Student: The target is the POTRA domain of cell division protein FtsQ from Alcanivorax borkumensis: YPIRKVGVDGVTDVRRQQQIETALAALVREENYFSVPLEEIYQQSQGLSWVEEVSVRRQWPDTVVLTVEER

The starting design is a 76-residue minibinder: MRGRVSRLRATLRSMQRAARGSSRLEKRTRNFESLVNHFARKVADPGASRSEVMRAKRRAAFLATLVSLEIEAEAQ

Predicted structure:
Amino acid sequence: YPIRKVGVDGVTDVRRQQQIETALAALVREENYFSVPLEEIYQQSQGLSWVEEVSVRRQWPDTVVLTVEER
Amino acid sequence: MRGRVSRLRATLRSMQRAARGSSRLEKRTRNFESLVNHFARKVADPGASRSEVMRAKRRAAFLATLVSLEIEAEAQ
């Protein structure tokens, strides 16, 4: 069950959203549904100063979604 | 792989300069430095698998992107 899709929701700046989506897709490229480093993604994304809250979840069978609440 | 380490180290130096004056950005850049050093150790380790080396690279690159976005946001 390799990861085939990533989603980045809640980032209103289109360039910023695209950069995060591209970086996330590259990070998880060699991962599968069970090996995705969810906690690392959460902790690194939560550290962004313009972010109020982050959630990271897997969606069966092949998707990772990062949802951002901007400040 | 040695070229990739050098590029990430150059990025790290640039971020260290940009982060001066912000303890939050300096902490983030130190975390990035830790991942770059881990990647460099994997590249230099003859016992490390290709999979381990590539994963270390991807982790460092992801954090580099996030720190870069944070520095740009602070500049605006």

Where do they meet?

Tutor: Mainly along the binder's third helix. It covers a nonpolar target patch (I20, A23, L24, L27, I41, L48) bordered by polar E31, E40, Q44 and S49. All structures and outcomes here are computed predictions, not measurements. Substituted residues always belong to the binder, and their contact partners to the target.

Student: In the third helix, L63 rests against target Q44, and E74 grazes S49. Could L63H with E74M cost the binder some grip?

Tutor: Yes, the predicted grip loosens. H63 adds a hydrogen bond to Q44, while M74 makes no lasting contact. The bond may not repay taking histidine out of water. The starting design remains the parent, the best so far, on which each trial builds.

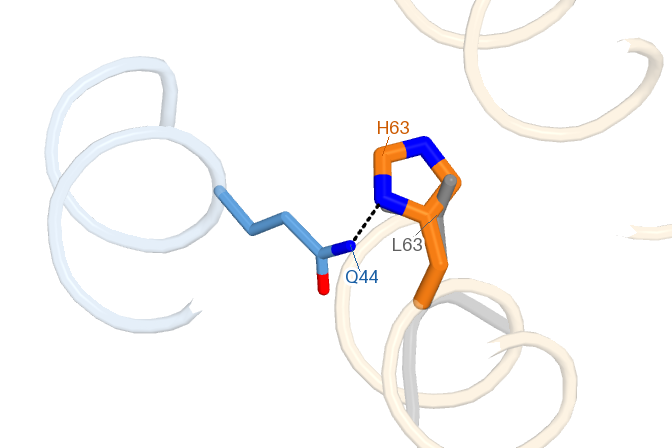
L63H beside target Q44, with the old side chain gray, the new one orange and target residues blue. In every panel, a dashed line is a polar contact in that particular model; a bond that most other predictions lack is treated as absent in the text.

Student: L63 touches target Q44, and L69 meets R16 and I20. Is binding diminished with L63I and L69F?

Tutor: Yes, predicted binding is diminished. I63 keeps Q44 and F69 also reaches Q19 and W50, but binder L66 loses Q44 and R58 its bond to L27. The ring may shift the helix.

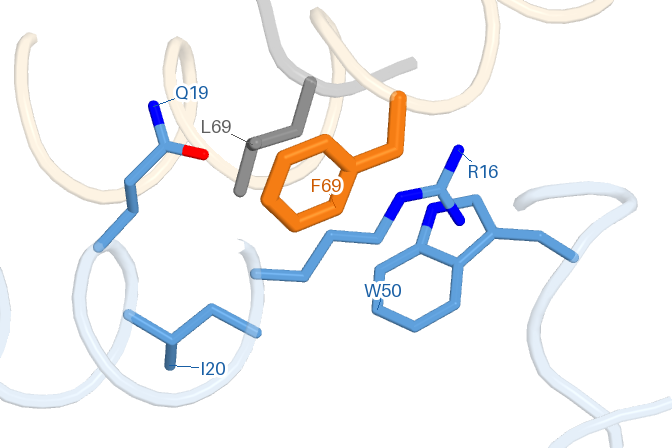
L69F among target R16, Q19, I20 and W50.

Student: R59 forms a salt bridge with target E40, and L69 lies against R16 and I20. Would an R59Y, L69G variant lose grip?

Tutor: Yes, its modelled grip would loosen greatly, and no reliable bound arrangement emerges. Glycine probably sacrifices packing and helix stability, while tyrosine removes a charge pair.

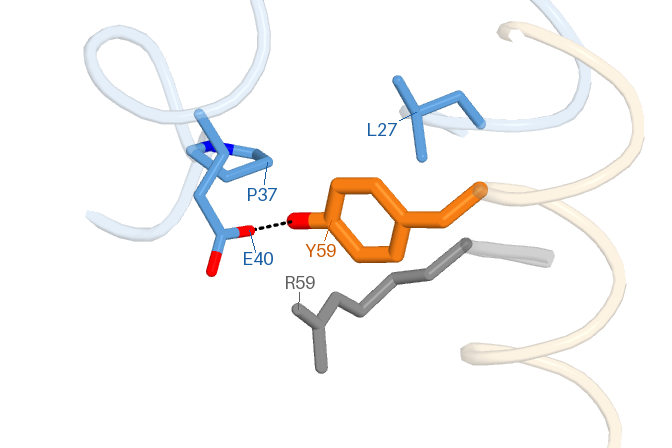
R59Y near target L27, P37 and E40.

Student: R50 has no stable partner, and L66 touches target Q44 and L48. Relative to the parent, is R50E with L66Y tighter or looser?

Tutor: Much tighter, by prediction, and it becomes the parent. Y66 keeps both partners and hydrogen-bonds to S45, plausibly suiting a spot where nonpolar and polar surfaces meet. E50 stays off the interface, though its charge could also contribute.

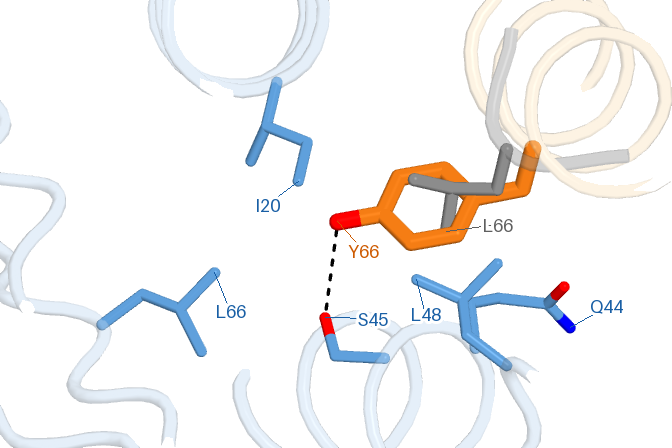
L66Y among target I20, Q44, S45 and L48.

Student: T65 sits against target A23, and E72 brushes Q19. Could T65M with E72K cost some grip?

Tutor: Yes, the predicted grip loosens sharply. Both keep their partners, but binder F62 loses I41 and L69 loses I20. Methionine may be too bulky here, or lysine unwelcome near target R15 and R16.

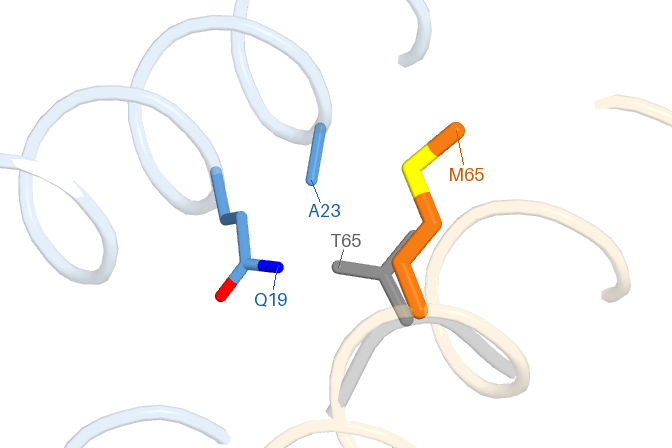
T65M beside target Q19 and A23.

Student: F62 nestles among target A23, L27, I41 and Q44, while E70 hydrogen-bonds to S49's backbone and side chain. Do F62Y and E70S diminish binding?

Tutor: Yes, computed binding falls. Y62 keeps those neighbours, but S70 only grazes L48. Serine seems too short to reach S49, and burying tyrosine's hydroxyl may also cost something.

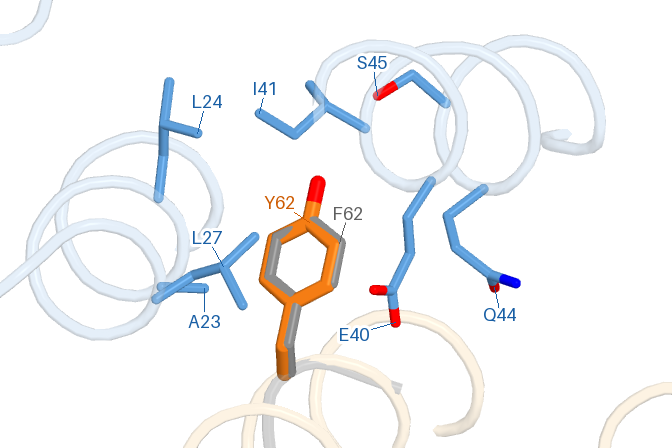
F62Y among target A23, L24, L27, I41 and Q44.

Student: R28, in the second helix, hydrogen-bonds to target Q44 and G47, and Y66 touches Q44, S45 and L48. Would R28S with Y66S lose grip?

Tutor: Yes, a great deal in the prediction. The binder cannot be placed with confidence, perhaps because two small serines leave this patch uncovered.

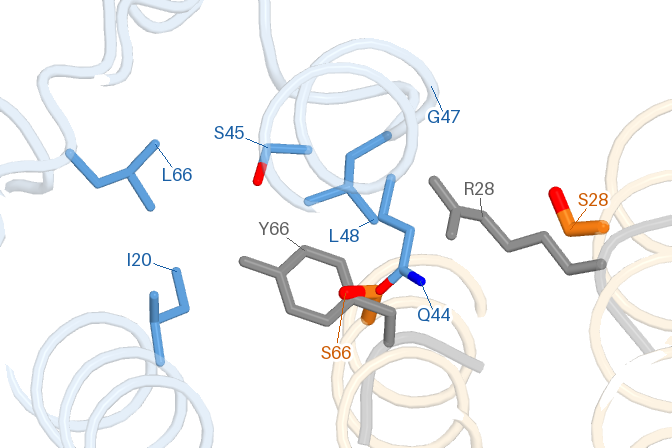
Y66S and R28S near target Q44, S45, G47 and L48.

Student: Y66 bonds to target S45, and E72 skims Q19. Is Y66M with E72R tighter or looser than the parent?

Tutor: Far looser, as modelled. M66 meets I20 and L48 but gives up Q44 and S45, and R72 finds no steady partner. Either the lost ring or the charge reversal could be responsible.

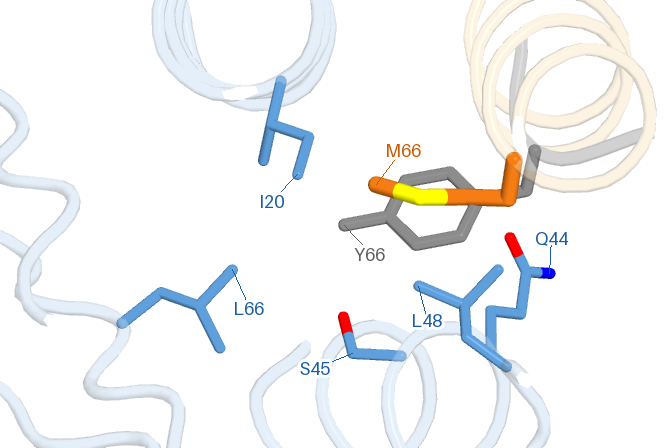
Y66M among target I20, Q44, S45 and L48.

Student: R24, in the second helix, leans on target S49, and R59 pairs with E40. Could R24Y with R59L cost grip?

Tutor: Yes, the predicted grip loosens greatly. Y24 bonds to G47's backbone and L59 touches L27, which apparently cannot replace what the arginines supply.

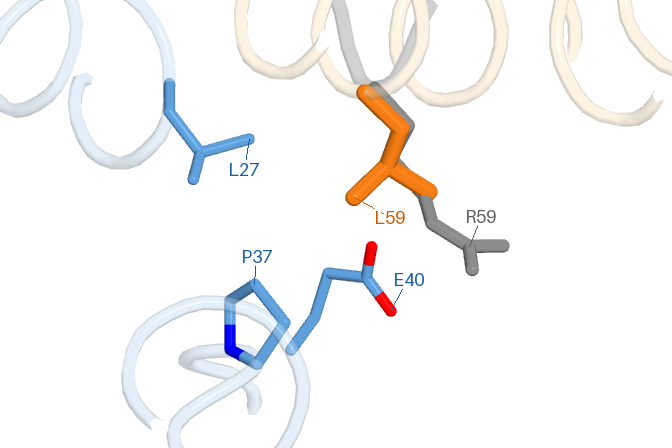
R59L near target L27, P37 and E40.

Student: R55 forms a salt bridge with target E31, and E70 bonds to S49. Is binding diminished with R55K and E70F?

Tutor: Yes, severely in the model. K55 loses the bridge despite keeping its charge, perhaps for lack of reach. F70 lies against G47 and L48, but its ring cannot supply the S49 hydrogen bonds.

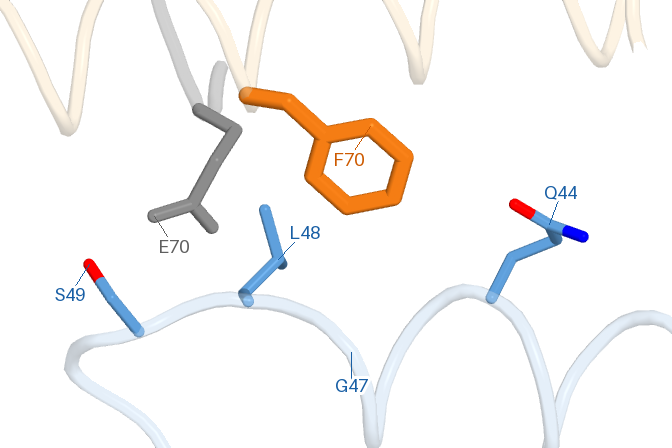
E70F beside target Q44, G47, L48 and S49.

Student: L63 contacts target E40 and Q44, while A73 brushes R16, S49 and W50. Would L63G with A73M lose grip?

Tutor: Yes, its expected grip would be much looser. M73 settles against W50, but G63 scarcely reaches Q44 and probably destabilizes the helix.

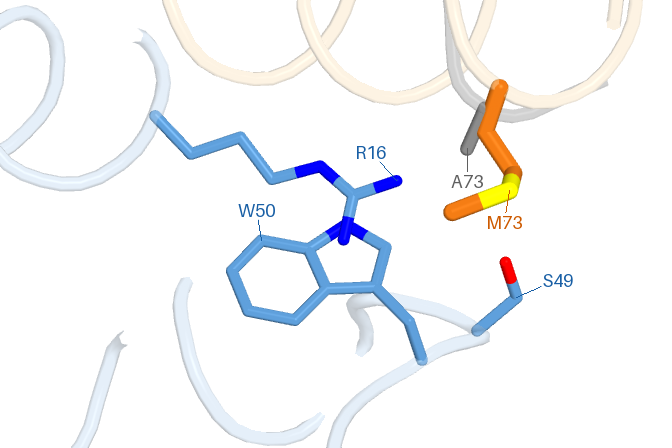
A73M beside target R16, S49 and W50.

Student: R28 bonds to target Q44 and G47, and R59 pairs with E40. Is R28K with R59H tighter or looser?

Tutor: Neither; predicted affinity roughly matches the parent, which stays. K28 retains the G47 bond. H59 touches L27 and P37 and hydrogen-bonds to E40, possibly standing in for the salt bridge.

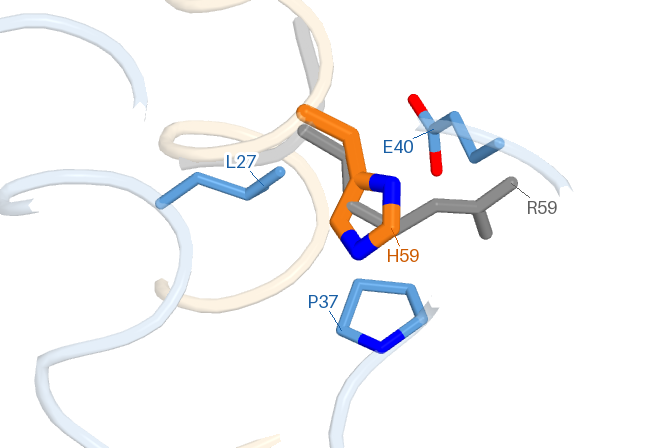
R59H near target L27, P37 and E40.

Student: Starting from those same contacts, could R28Q with R59F cost grip?

Tutor: Yes, the modelled grip loosens. Q28 only skims G47. F59 has the same neighbours as histidine but cannot hydrogen-bond to E40, suggesting that this acid prefers a polar partner.

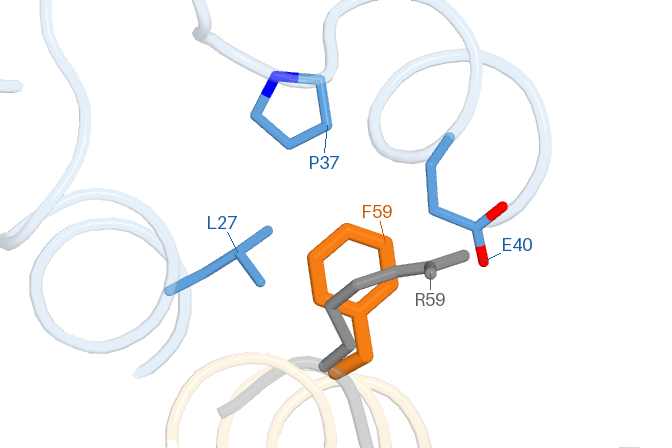
R59F near target L27, P37 and E40.

Student: A10, in the first helix, has no regular contact, and R28 bonds to target Q44 and G47. Do A10S and R28M diminish binding?

Tutor: No, predicted binding is about the same, and the parent stays. S10 remains off the interface and M28 merely brushes G47 and L48, so the arginine's bonds look dispensable.

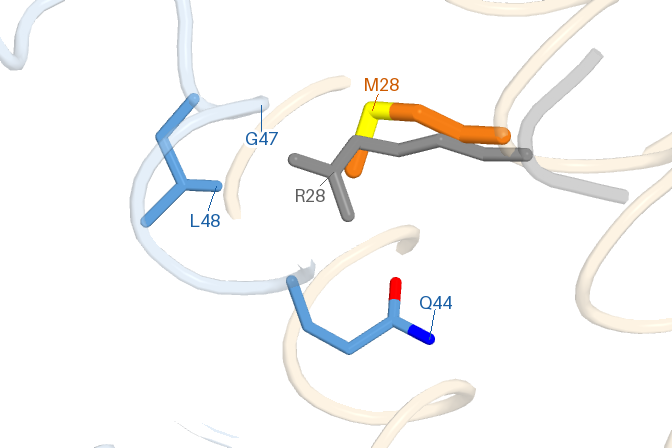
R28M beside target Q44, G47 and L48.

Student: A18, also in the first helix, lacks a partner, while Y66 touches target Q44, S45 and L48. Would A18L with Y66L lose grip?

Tutor: Yes, its computed grip would loosen greatly. L66 keeps Q44 and L48 but loses S45. That may matter, or L18, which has no steady target contact, may disturb the binder's fold.

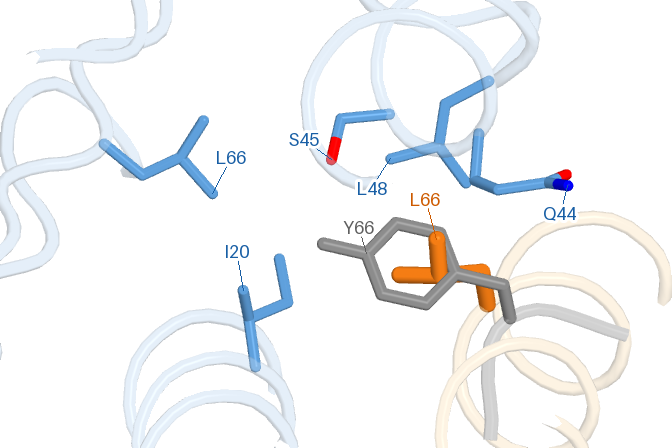
Y66L among target I20, Q44, S45 and L48.

Student: L35, in the second helix, grazes target E40, and E70 bonds to S49. Is L35V with E70L tighter or looser?

Tutor: Much looser, by prediction. V35 has no lasting contact, and L70 touches L48 and S49 without hydrogen bonds. Packing alone seems insufficient there.

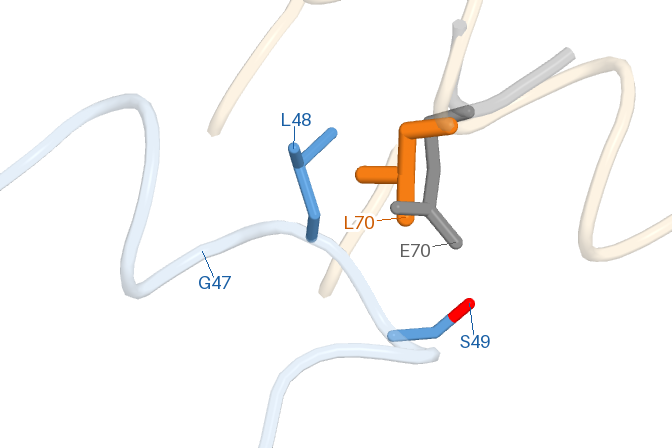
E70L beside target G47, L48 and S49.

Student: R28 bonds to target Q44 and G47, and Y66 to S45. Could R28M with Y66L cost grip?

Tutor: No, the predicted grip tightens, and this becomes the parent. M28 brushes G47 and L48, and L66 rests on Q44 and L48. Binder R58, R59 and E70 gain packing against L27, E40 and L48 respectively.

Y66L fares very differently alongside A18L, so losing the S45 bond need not be costly. Methionine and leucine may suit each other near target L48, or A18L may cause that earlier loss. The contacts don't settle it.

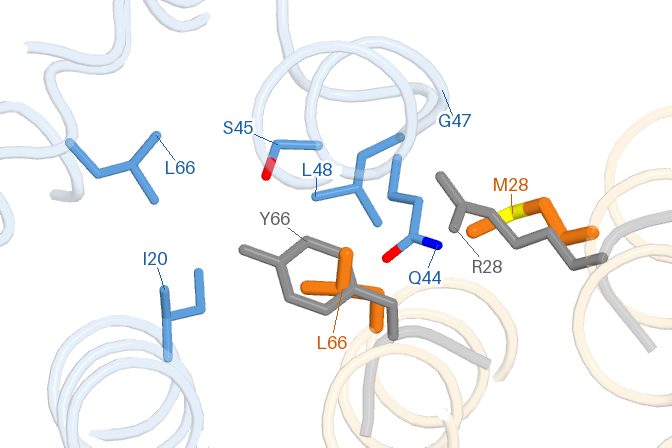
Y66L and R28M near target Q44, S45, G47 and L48.

Student: R55 now engages target E31 and S35's backbone, and L69 touches R16, Q19 and I20. Is binding diminished with R55G and L69A?

Tutor: Yes, predicted binding drops steeply. G55 has no stable contact and A69 only skims Q19. The shortening probably removes an anchor at each end of the interface.

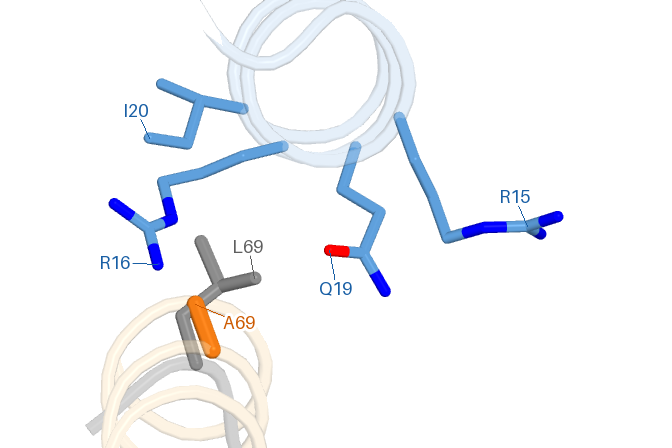
L69A beside target R15, R16, Q19 and I20.

Student: S68 has no steady partner, while E70 touches target L48 and bonds to S49. Would S68M with E70Q lose grip?

Tutor: No, its modelled grip stays about the same, and the parent is kept. M68 remains off the interface. Q70 preserves the S49 bonds, suggesting that hydrogen bonding matters more here than charge.

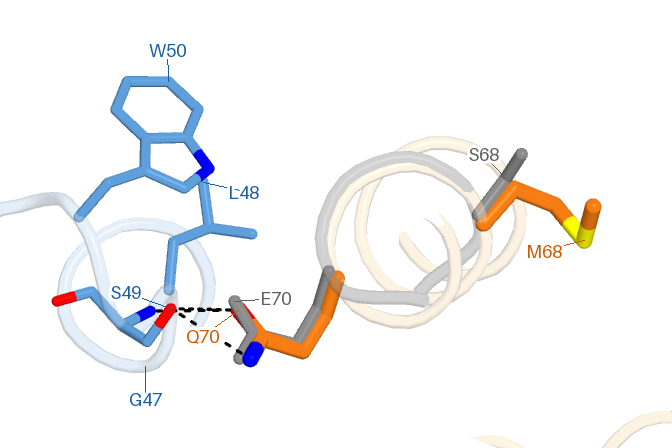
E70Q and S68M near target G47, L48, S49 and W50.

Student: Which design is best overall?

Tutor: The one carrying R28M and R50E, with position 66 back to leucine: MRGRVSRLRATLRSMQRAARGSSRLEKMTRNFESLVNHFARKVADPGASESEVMRAKRRAAFLATLVSLEIEAEAQ

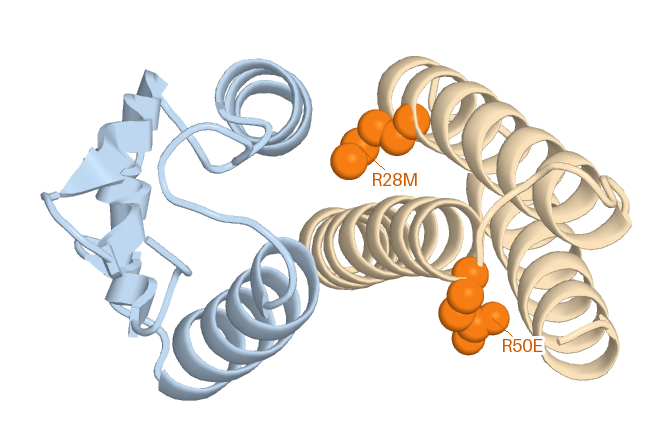
The final complex, with the target pale blue, the binder pale orange, and the R28M and R50E side chains as orange spheres.

Student: How does it compare with the start, and what does this target want?

Tutor: It is predicted to bind far better, with a confidently modelled interface. Neither changed residue holds a firm target contact, so their benefit may be indirect.

Because substitutions come in pairs, lessons about single positions are inferences. The predictions favor a nonpolar face on the binder's third helix: phenylalanine at 62, leucines at 63 and 69, and compact threonine at 65. Position 66 takes leucine or tyrosine, depending on the accompanying residues.

Around that face, they favor arginine at 55 for target E31, arginine or perhaps histidine at 59 for E40, and glutamate or glutamine at 70 for S49. They also favor keeping binder E72, which ends up paired with target R15, while binder R24 and R58 support the edges. They disfavor variants that put glycine in this helix, shrink its packing residues, add positive charge at 72, or trade the polar bonds at 59 and 70 for nonpolar contact.